Designing an antibody Fv against a HicB-like antitoxin

A site that mixes acidic side chains with exposed nonpolar ones poses a problem: a binder must cover the greasy patches while compensating any charged group it strips of water. Here that site spans a helix, strands and loops on a HicB-like antitoxin domain-containing protein from Acidobacteriota.

The target sequence is: MKSVRKNRNGRVRKPEVPVTIGKYTFNVIITPNDPDGYLVTCPALPGLVTQGDTLEEAREMAADALACHLESMIEDGLPIPDDLTFITPVSVKVA

The starting Fv is: VH: EVQLQQSGPELEKPGASVKISCKASGYTFTNRHMNWVKQSNGKSLEWIGNIYPRRDKTSYNQKFKGRATLTVDKSSSTAYMQLKSLTSEDSAVYYCARSDGGGGALDYWGQGTTLTVSS VL: DIQMTQSPASLSASVGETVTITCRASKNIAKALAWYQQKQGKSPQLLVYNADKLAEGVPSRFSGSGSGTQFSLKINSLQPEDFGSYYCQHSIGGRATFGGGTKLEIK

Structure prediction before any mutation:
């Protein structure tokens, strides 16, 4: 749900803004891979796929892939999408 | 228009070193990984490694680690691959190829540099 | 390491036929798979990225499919310019591994 890009009051995203340096936050999904390792995907950036051998490495690889992906989008003048992913735990009781 | 222009053919002796260049134009050089790929005559393509010029970050195929060195000159938008301790098995065509921004596909390739290693 | 197994190694077909080339990954790579065409004496050219997205300028007779570990490249209604070699490649983990290639020859 959070993005380092902030919408301003009434402001429409416009391509006229030059390259912006900022902090961006995107949700990634890290799942165990078979037979080993961890697969990383990003719902807001469907082309972003990476992997790590450990969970810690997977997080590092995700950060690297995200930075490269966003830097190329900014260079190409493409709008950075809002991360509309909402992740929440849900608890239920099962009879 | 994105273009990757590689240096010309190389003829070397076993034990020598070679340095192949790849001059990039038509995009911001520092914002995409540059990859190096080996193709032996009639064989499948073999990834050597890549470099991210913005941070000088390299990754290598383990098969080439210690023998291949990837560098860049940002001021001239040129990537280099140095391969040392050459053997006849290094005779091949070497490509530079740019990663796309999202998925790591290689969307633009250089014309290739033929390396011949013979005694 | 993620290994890519490509089949067949060679294939003969006539103009107008439909062919399918397959690629198997040793681990789940989601849709992080690309296909390349290489004509004799030329550099490889990107055909498909993200498993099923056509690169710019690639004719619609080419199509990619698959996800996870099983992927296919289909070429409908072969044209004379389609003969050459084809490679799959994963890009996961900041690396690239290619399949062994498929040589598509005219019958």
């Amino acid at each position: 749900m959070k993005s380092v890009r902030k919408n301003r009051n009434g402001r429409v995203r416009k391509p006229e803004v030059p390259v912006t340096i900022g902090k961006y936050t995107f949700n990634v999904i890290i799942t165990p891979n078979d037979p080993d390792g961890y697969l990383v995907t990003c719902p807001a950036l469907p082309g972003l796929v990476t992997q790590g051998d450990t969970l810690e490495e997977a997080r590092e690889m995700a950060a690297d892939a995200l930075a490269c992906h966003l830097e190329s989008m900014i260079e190409d003048g493409l709008p950075i999408p809002d991360d509309l992913t909402f992740i929440t735990p849900v608890s239920v009781k099962v009879a | 228009e994105v273009q990757l222009q590689q240096s010309g053919p190389e003829l070397e002796k076993p034990g020598a070193s070679v340095k192949i260049s790849c001059k990039a134009s038509g995009y911001t050089f520092t914002n995409r990984h540059m990859n190096w790929v080996k193709q032996s005559n009639g064989k499948s393509l073999e990834w050597i490694g890549n470099i991210y010029p913005r941070r000088d970050k390299t990754s290598y195929n383990q098969k080439f680690k210690g023998r291949a060195t990837l560098t860049v000159d940002k001021s001239s938008s040129t990537a280099y691959m140095q391969l040392k301790s050459l053997t006849s098995e290094d005779s091949a065509v070497y490509y530079c190829a740019r990663s796309d921004g999202g998925g790591g596909a290689l969307d633009y390739w250089g014309q290739g540099t033929t390396l011949t290693v013979s005694s | 390491d993620i290994q890519m197994t490509q089949s067949p190694a060679s294939l003969s077909a006539s103009v107008g036929e439909t062919v399918t080339i397959t690629c198997r990954a040793s681990k789940n790579i989601a849709k992080a798979l690309a296909w390349y065409q290489q004509k004799q004496g030329k550099s490889p050219q990107l055909l498909v990225y993200n498993a099923d997205k056509l690169a710019e300028g690639v004719p619609s007779r080419f199509s990619g499919s698959g996800s996870g570990t099983q992927f296919s490249l289909k070429i409908n209604s072969l044209q004379p310019e389609d003969f050459g070699s084809y490679y799959c490649q994963h890009s996961i983990g900041g690396r690239a591994t290619f399949g062994g290639g498929t040589k598509l020859e005219i019958k």

All structures and changes in binding are computed, not measured. Numbering runs sequentially along each chain, following no antibody scheme. Binder residues are marked heavy or light, and unmarked residues are the target's. At the start, the heavy chain faces the helix from D64 to D76, while the light chain meets the strand at V49 and the loop at D36. Each variant is built on the best design so far.

Applied to this binder, heavy N31->S/G101->L/G102->L is predicted to benefit binding. In CDR-H1, heavy S31 still rests against E75 and adds hydrogen bonds to S72, E75 and D76. In CDR-H3, where the glycines only grazed the helix, heavy L101 packs against S72, M73 and L78 and bonds to H69 through its backbone, while heavy L102 leans on H69. Burying nonpolar surface plausibly helps, though credit cannot be divided. All three substitutions are carried forward.

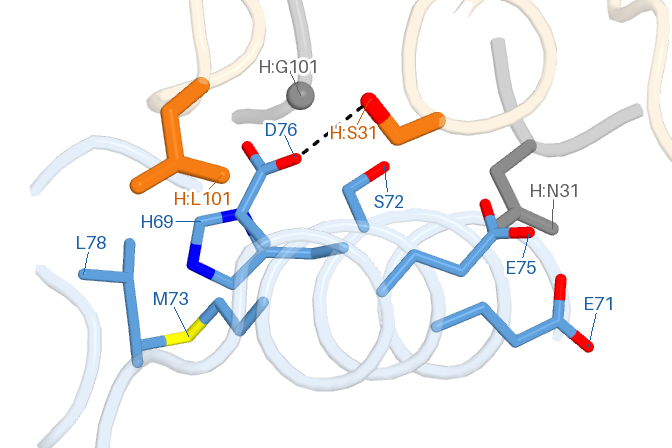
Heavy N31->S/G101->L beside S72, M73, E75 and D76, with old side chains gray, new ones orange and target residues blue. Only one of the repeated predictions is pictured each time, with dashes for its possible hydrogen bonds; the discussion ignores those that don't recur across predictions.

In the heavy L101->Y/light A30->M variant, predicted recognition of the target is poorer. The tyrosine touches H69, M73 and L78 but gives up S72 and the backbone hydrogen bond to H69. Light M30 reaches L39 as well as V49, while light K27 loses its bond to the D36 backbone. The added bulk may cost more in polar contacts than it returns in packing.

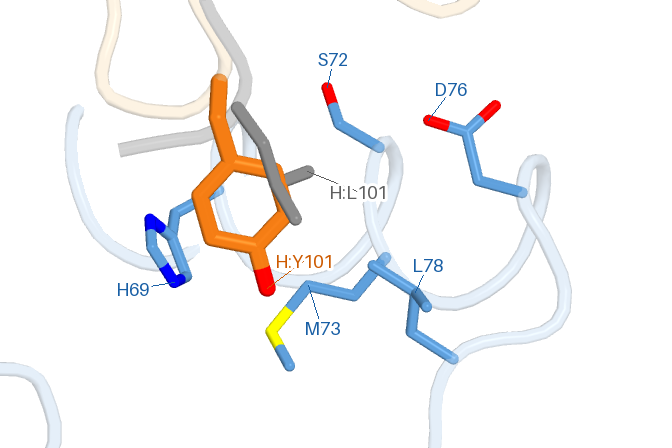
Heavy L101->Y near H69, M73 and L78.

With heavy T30->L/S31->W/Y52->F, modelled binding deteriorates sharply. Each substitution removes a hydroxyl, and the respective side-chain hydrogen bonds to E75, D76 and E71 vanish. The tryptophan lies against E71 and E75, and the phenylalanine stays on C68, but neighbouring packing is lost. Covering carboxylates while removing their partners is a likely penalty.

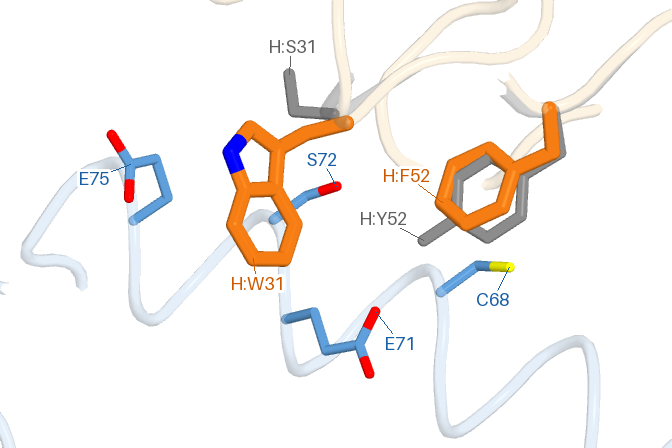
Heavy S31->W/Y52->F near C68, E71 and E75, with the old binder laid onto the new pose.

Binding after light K27->W/G93->L is predicted to be weaker. In CDR-L1, the lysine's salt bridge to D36 gives way to tryptophan packing against N33, G37 and Q51 and a bond to the D34 backbone. Light L93 gains A65 and a backbone bond to V49, but light N28 and light A30 lose their strand packing. The new contacts apparently fail to replace the old.

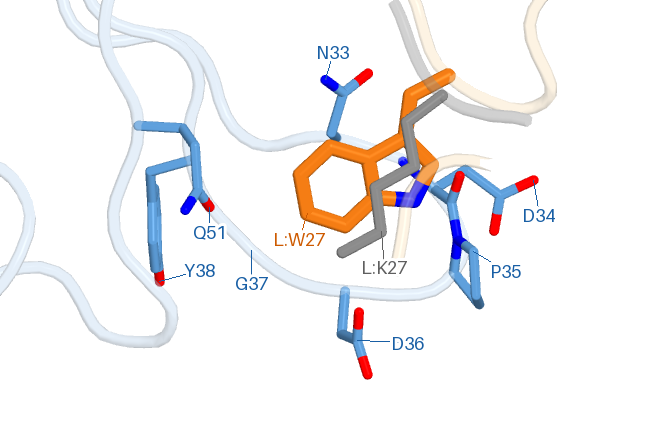
Light K27->W beside N33, D34, D36 and G37.

The computed affinity conferred by heavy S31->R/light I92->Y trails far behind that of the best design so far. The arginine forms a salt bridge with D76 but leaves E75, as does heavy T30. In CDR-L3, the tyrosine keeps V49 and Q51 and adds N33, L39 and T50, while light N28 loses L39. Larger side chains may be displacing their neighbours, although the contacts hardly explain so large a drop.

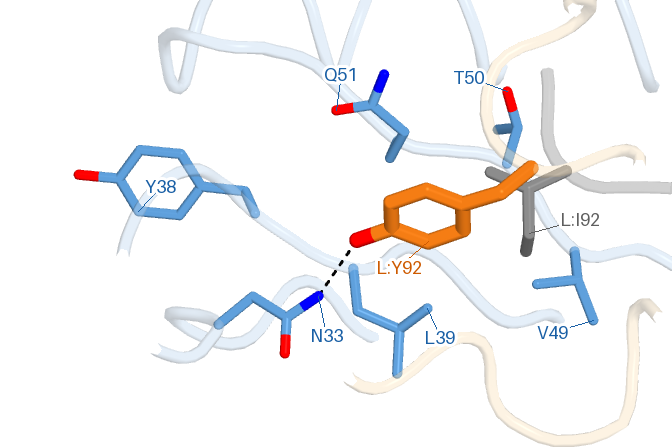
Light I92->Y among N33, L39, V49 and Q51.

Heavy Y52->R/light N28->D/light S91->G is predicted to be neutral for binding, and is not kept. In CDR-H2, the arginine stays against C68, turns the hydrogen bond with E71 into a salt bridge, and bonds to S72 and the C68 backbone. It seems able to do the tyrosine's job. Both light positions keep their previous contacts.

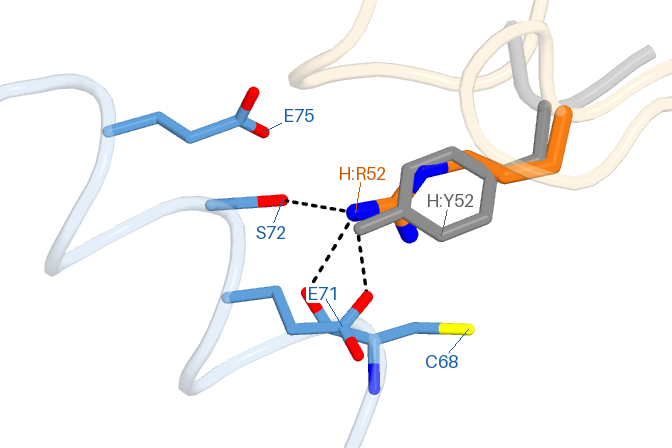
Heavy Y52->R beside C68, E71 and S72.

In the light K27->L/I92->G variant, recognition is expected to be poorer. The leucine touches N33 and P35 but cannot pair with D36, and the glycine surrenders the packing against V49 and Q51. Light G93 gains a backbone bond to V49, seemingly too little to offset both losses.

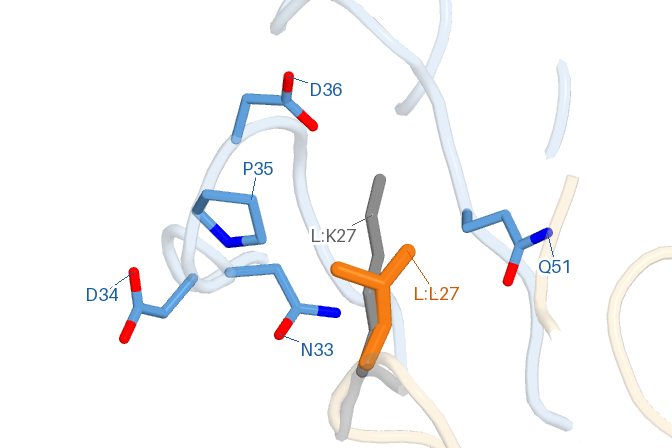
Light K27->L near N33, P35 and D36.

With heavy L101->F/light K27->T/light I92->L, predicted binding deteriorates. The phenylalanine retains the old leucine's contacts, and light L92 spreads onto L39 and T50. The threonine, however, bonds only to the D34 backbone, and light N28 loses L39. The missing D36 salt bridge is again a suspect.

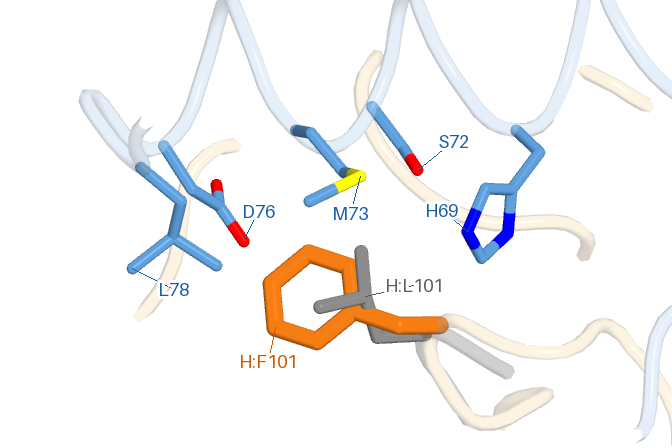
Heavy L101->F among H69, S72, M73 and L78.

Modelled binding after heavy Y52->N/heavy L101->D/light N28->M is weaker. The asparagine loses C68 and E71, and the aspartate merely brushes H69, abandoning S72, M73 and L78. The methionine trades packing against L39 for N33, and heavy S31 lets go of E75 and D76. A carboxylate is probably ill suited to a nonpolar patch on an acidic helix.

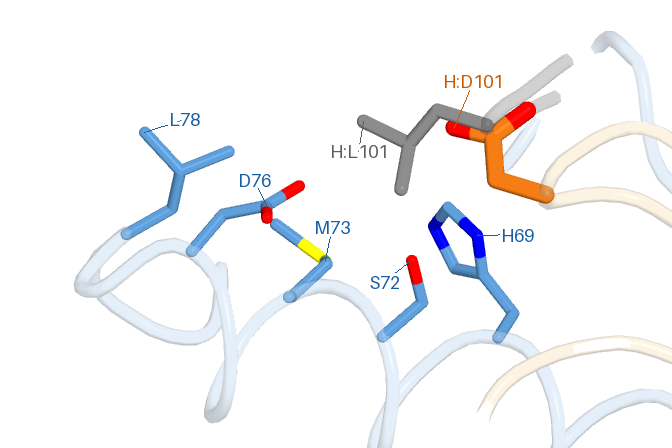
Heavy L101->D near H69, M73, D76 and L78.

The predicted affinity conferred by heavy T30->R/R32->K exceeds that of the best design so far. Heavy R30 replaces a hydrogen bond to E75 with a salt bridge, and heavy K32 keeps the bridge to D76 while adding a bond to S72. These gains at the acidic end of the helix, with a new backbone bond from light G93 to V49, appear to outweigh hydrogen bonds lost by heavy S31 and heavy L101. Both substitutions are carried forward.

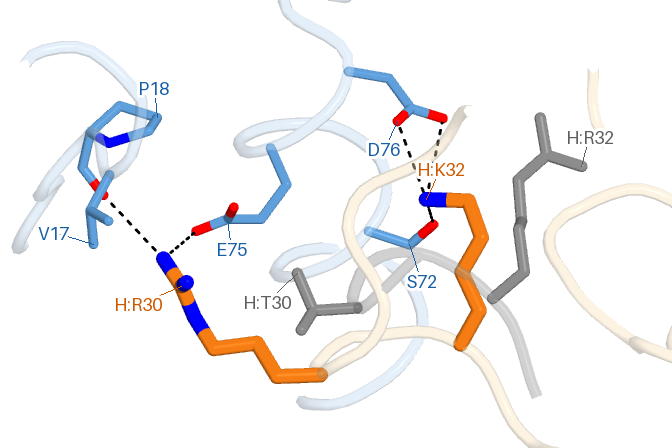
Heavy T30->R/R32->K beside S72, E75 and D76.

Applied to this new design, heavy R30->T/K32->R/L101->G is predicted to be detrimental. These reversions remove the E75 salt bridge, the lysine's bond to S72 and the leucine's packing against H69, S72 and M73. The glycine backbone bonds to S72 and heavy L102 engages H69, apparently without making up the difference.

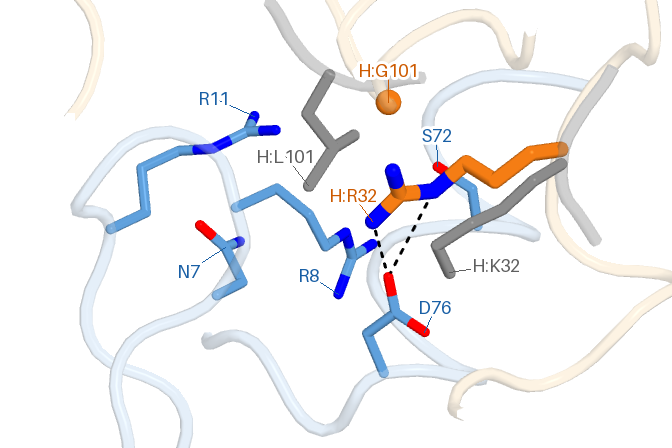
Heavy K32->R/L101->G near S72 and D76, with the old binder laid onto the new pose.

In the heavy H33->M/light K27->N variant, computed recognition is poorer. The methionine loses the histidine's contact with C68, and heavy L101 slips off S72 and M73. The asparagine touches N33 and bonds to the D34 backbone but forfeits D36. Either chain could be responsible, despite a new salt bridge from heavy R55 to D64.

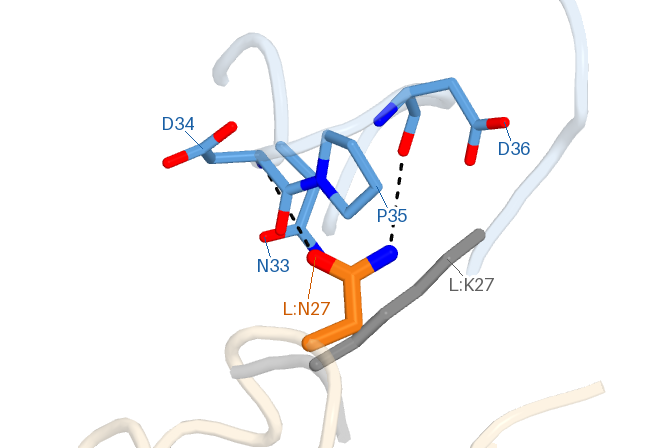
Light K27->N beside N33, D34, P35 and D36.

With heavy R55->K/L101->M, predicted binding holds steady. The lysine loses the arginine's salt bridge to E71, while the methionine keeps H69, S72 and M73 and adds L78. The effects may cancel, or both may be small. Neither substitution is kept.

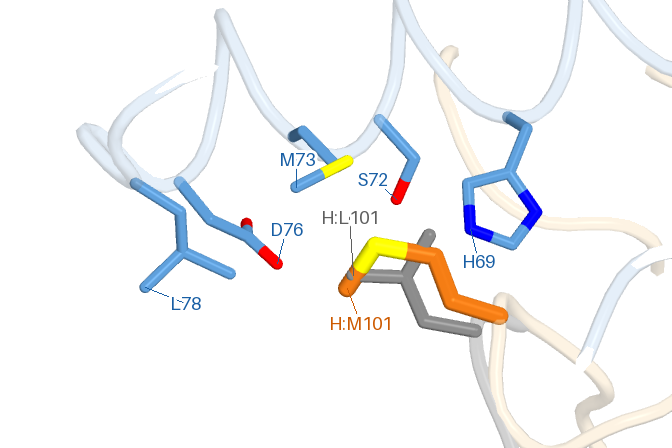
Heavy L101->M among H69, S72, M73 and L78.

Binding after heavy S31->D/heavy Y52->E/light I29->S is predicted to be much weaker. Previously the serine touched E75, the tyrosine held C68 and E71, and the isoleucine skimmed V49. The variant cannot be placed reliably on the target, so its contacts are unknown. Repulsion between the new carboxylates and the acidic helix is a reasonable inference.

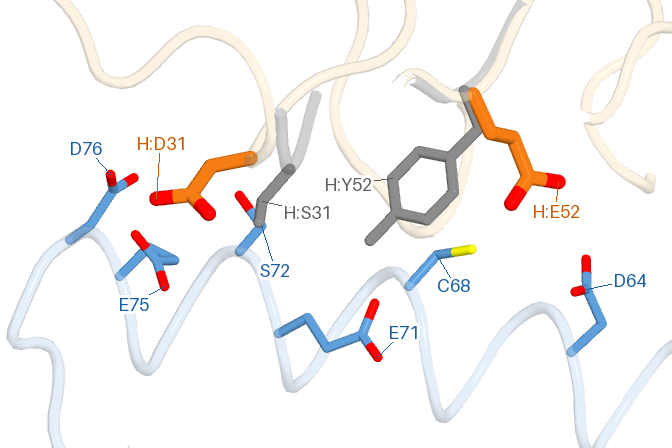
Heavy S31->D/Y52->E near E71, E75 and D76, with the variant laid onto the earlier design's pose.

The modelled affinity conferred by heavy H33->W/light I92->V exceeds that of the best design so far. Valine, smaller than isoleucine but also beta-branched, keeps V49, T50 and Q51, while the tryptophan makes less contact with C68 than the histidine did. Heavy R30 gains packing against E75, and light K27 against D34. The substituted residues' own contacts do not explain the improvement, which may reflect a subtle resettling. Both substitutions are carried forward.

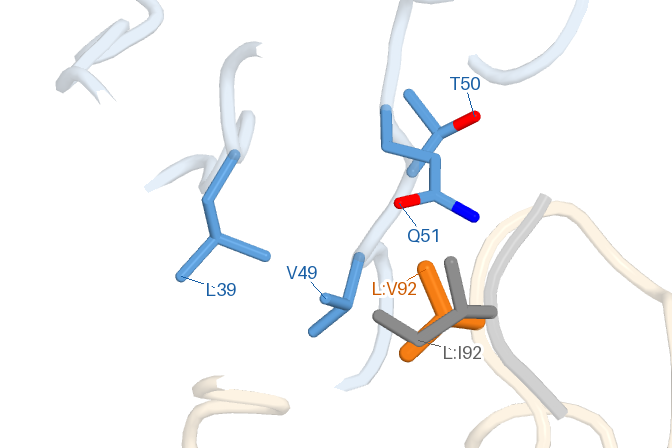
Light I92->V beside L39, V49, T50 and Q51.

Heavy R30->T/A105->G is predicted to be neutral, and is not kept. The threonine holds E75 by a hydrogen bond instead of packing and a salt bridge, and heavy position 105 has no stable contact either way. Heavy S31 gains bonds to S72 and D76, perhaps offsetting losses elsewhere at S72 and E71. The arginine thus seems replaceable here.

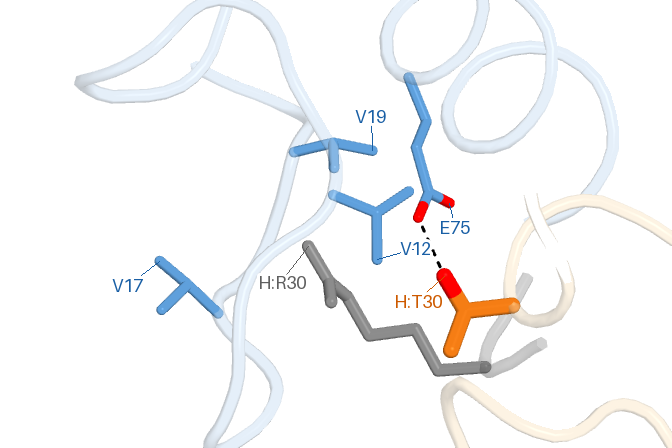
Heavy R30->T near V17, V19 and E75.

The best design overall carries heavy T30->R/N31->S/R32->K/H33->W/G101->L/G102->L and light I92->V. It is predicted to bind far better than the start, with a confidently modelled interface.

Its sequence is: VH: EVQLQQSGPELEKPGASVKISCKASGYTFRSKWMNWVKQSNGKSLEWIGNIYPRRDKTSYNQKFKGRATLTVDKSSSTAYMQLKSLTSEDSAVYYCARSDLLGGALDYWGQGTTLTVSS VL: DIQMTQSPASLSASVGETVTITCRASKNIAKALAWYQQKQGKSPQLLVYNADKLAEGVPSRFSGSGSGTQFSLKINSLQPEDFGSYYCQHSVGGRATFGGGTKLEIK

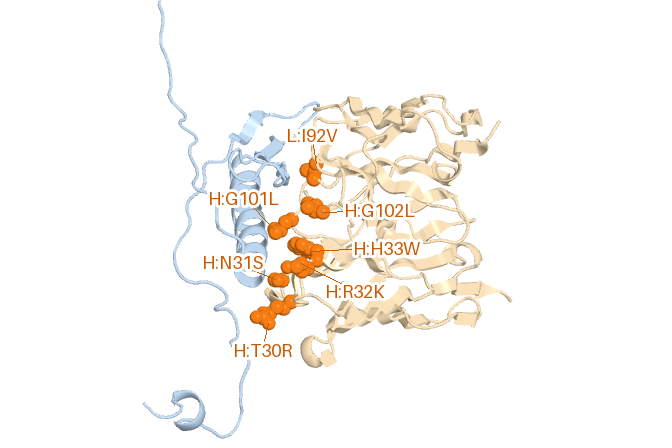
The whole final complex, with the target pale blue, the binder pale orange and side chains that differ from the start as orange spheres.

What does this target want? Because substitutions always came in groups, each preference is an inference. Along the acidic helix, the predictions favor cations and hydrogen-bond donors: arginine or threonine at heavy 30 for E75, heavy K32 for D76, and tyrosine or arginine at heavy 52 for E71, supported by heavy R54 and heavy R55. They favor a small polar serine at heavy 31, and leucine or methionine at heavy 101 over H69 and M73. On the other side, they favor light K27 paired with D36, since every variant replacing it fares worse, and a compact beta-branched residue at light 92 against V49 to Q51.

The predictions disfavor adding carboxylates opposite the helix, stripping donors from its acids, and placing bulky residues at heavy 31. Variants with aromatic rings or glycine at heavy 101 or light 92 also fall behind, so the favored nonpolar contacts there come from moderately sized aliphatic side chains.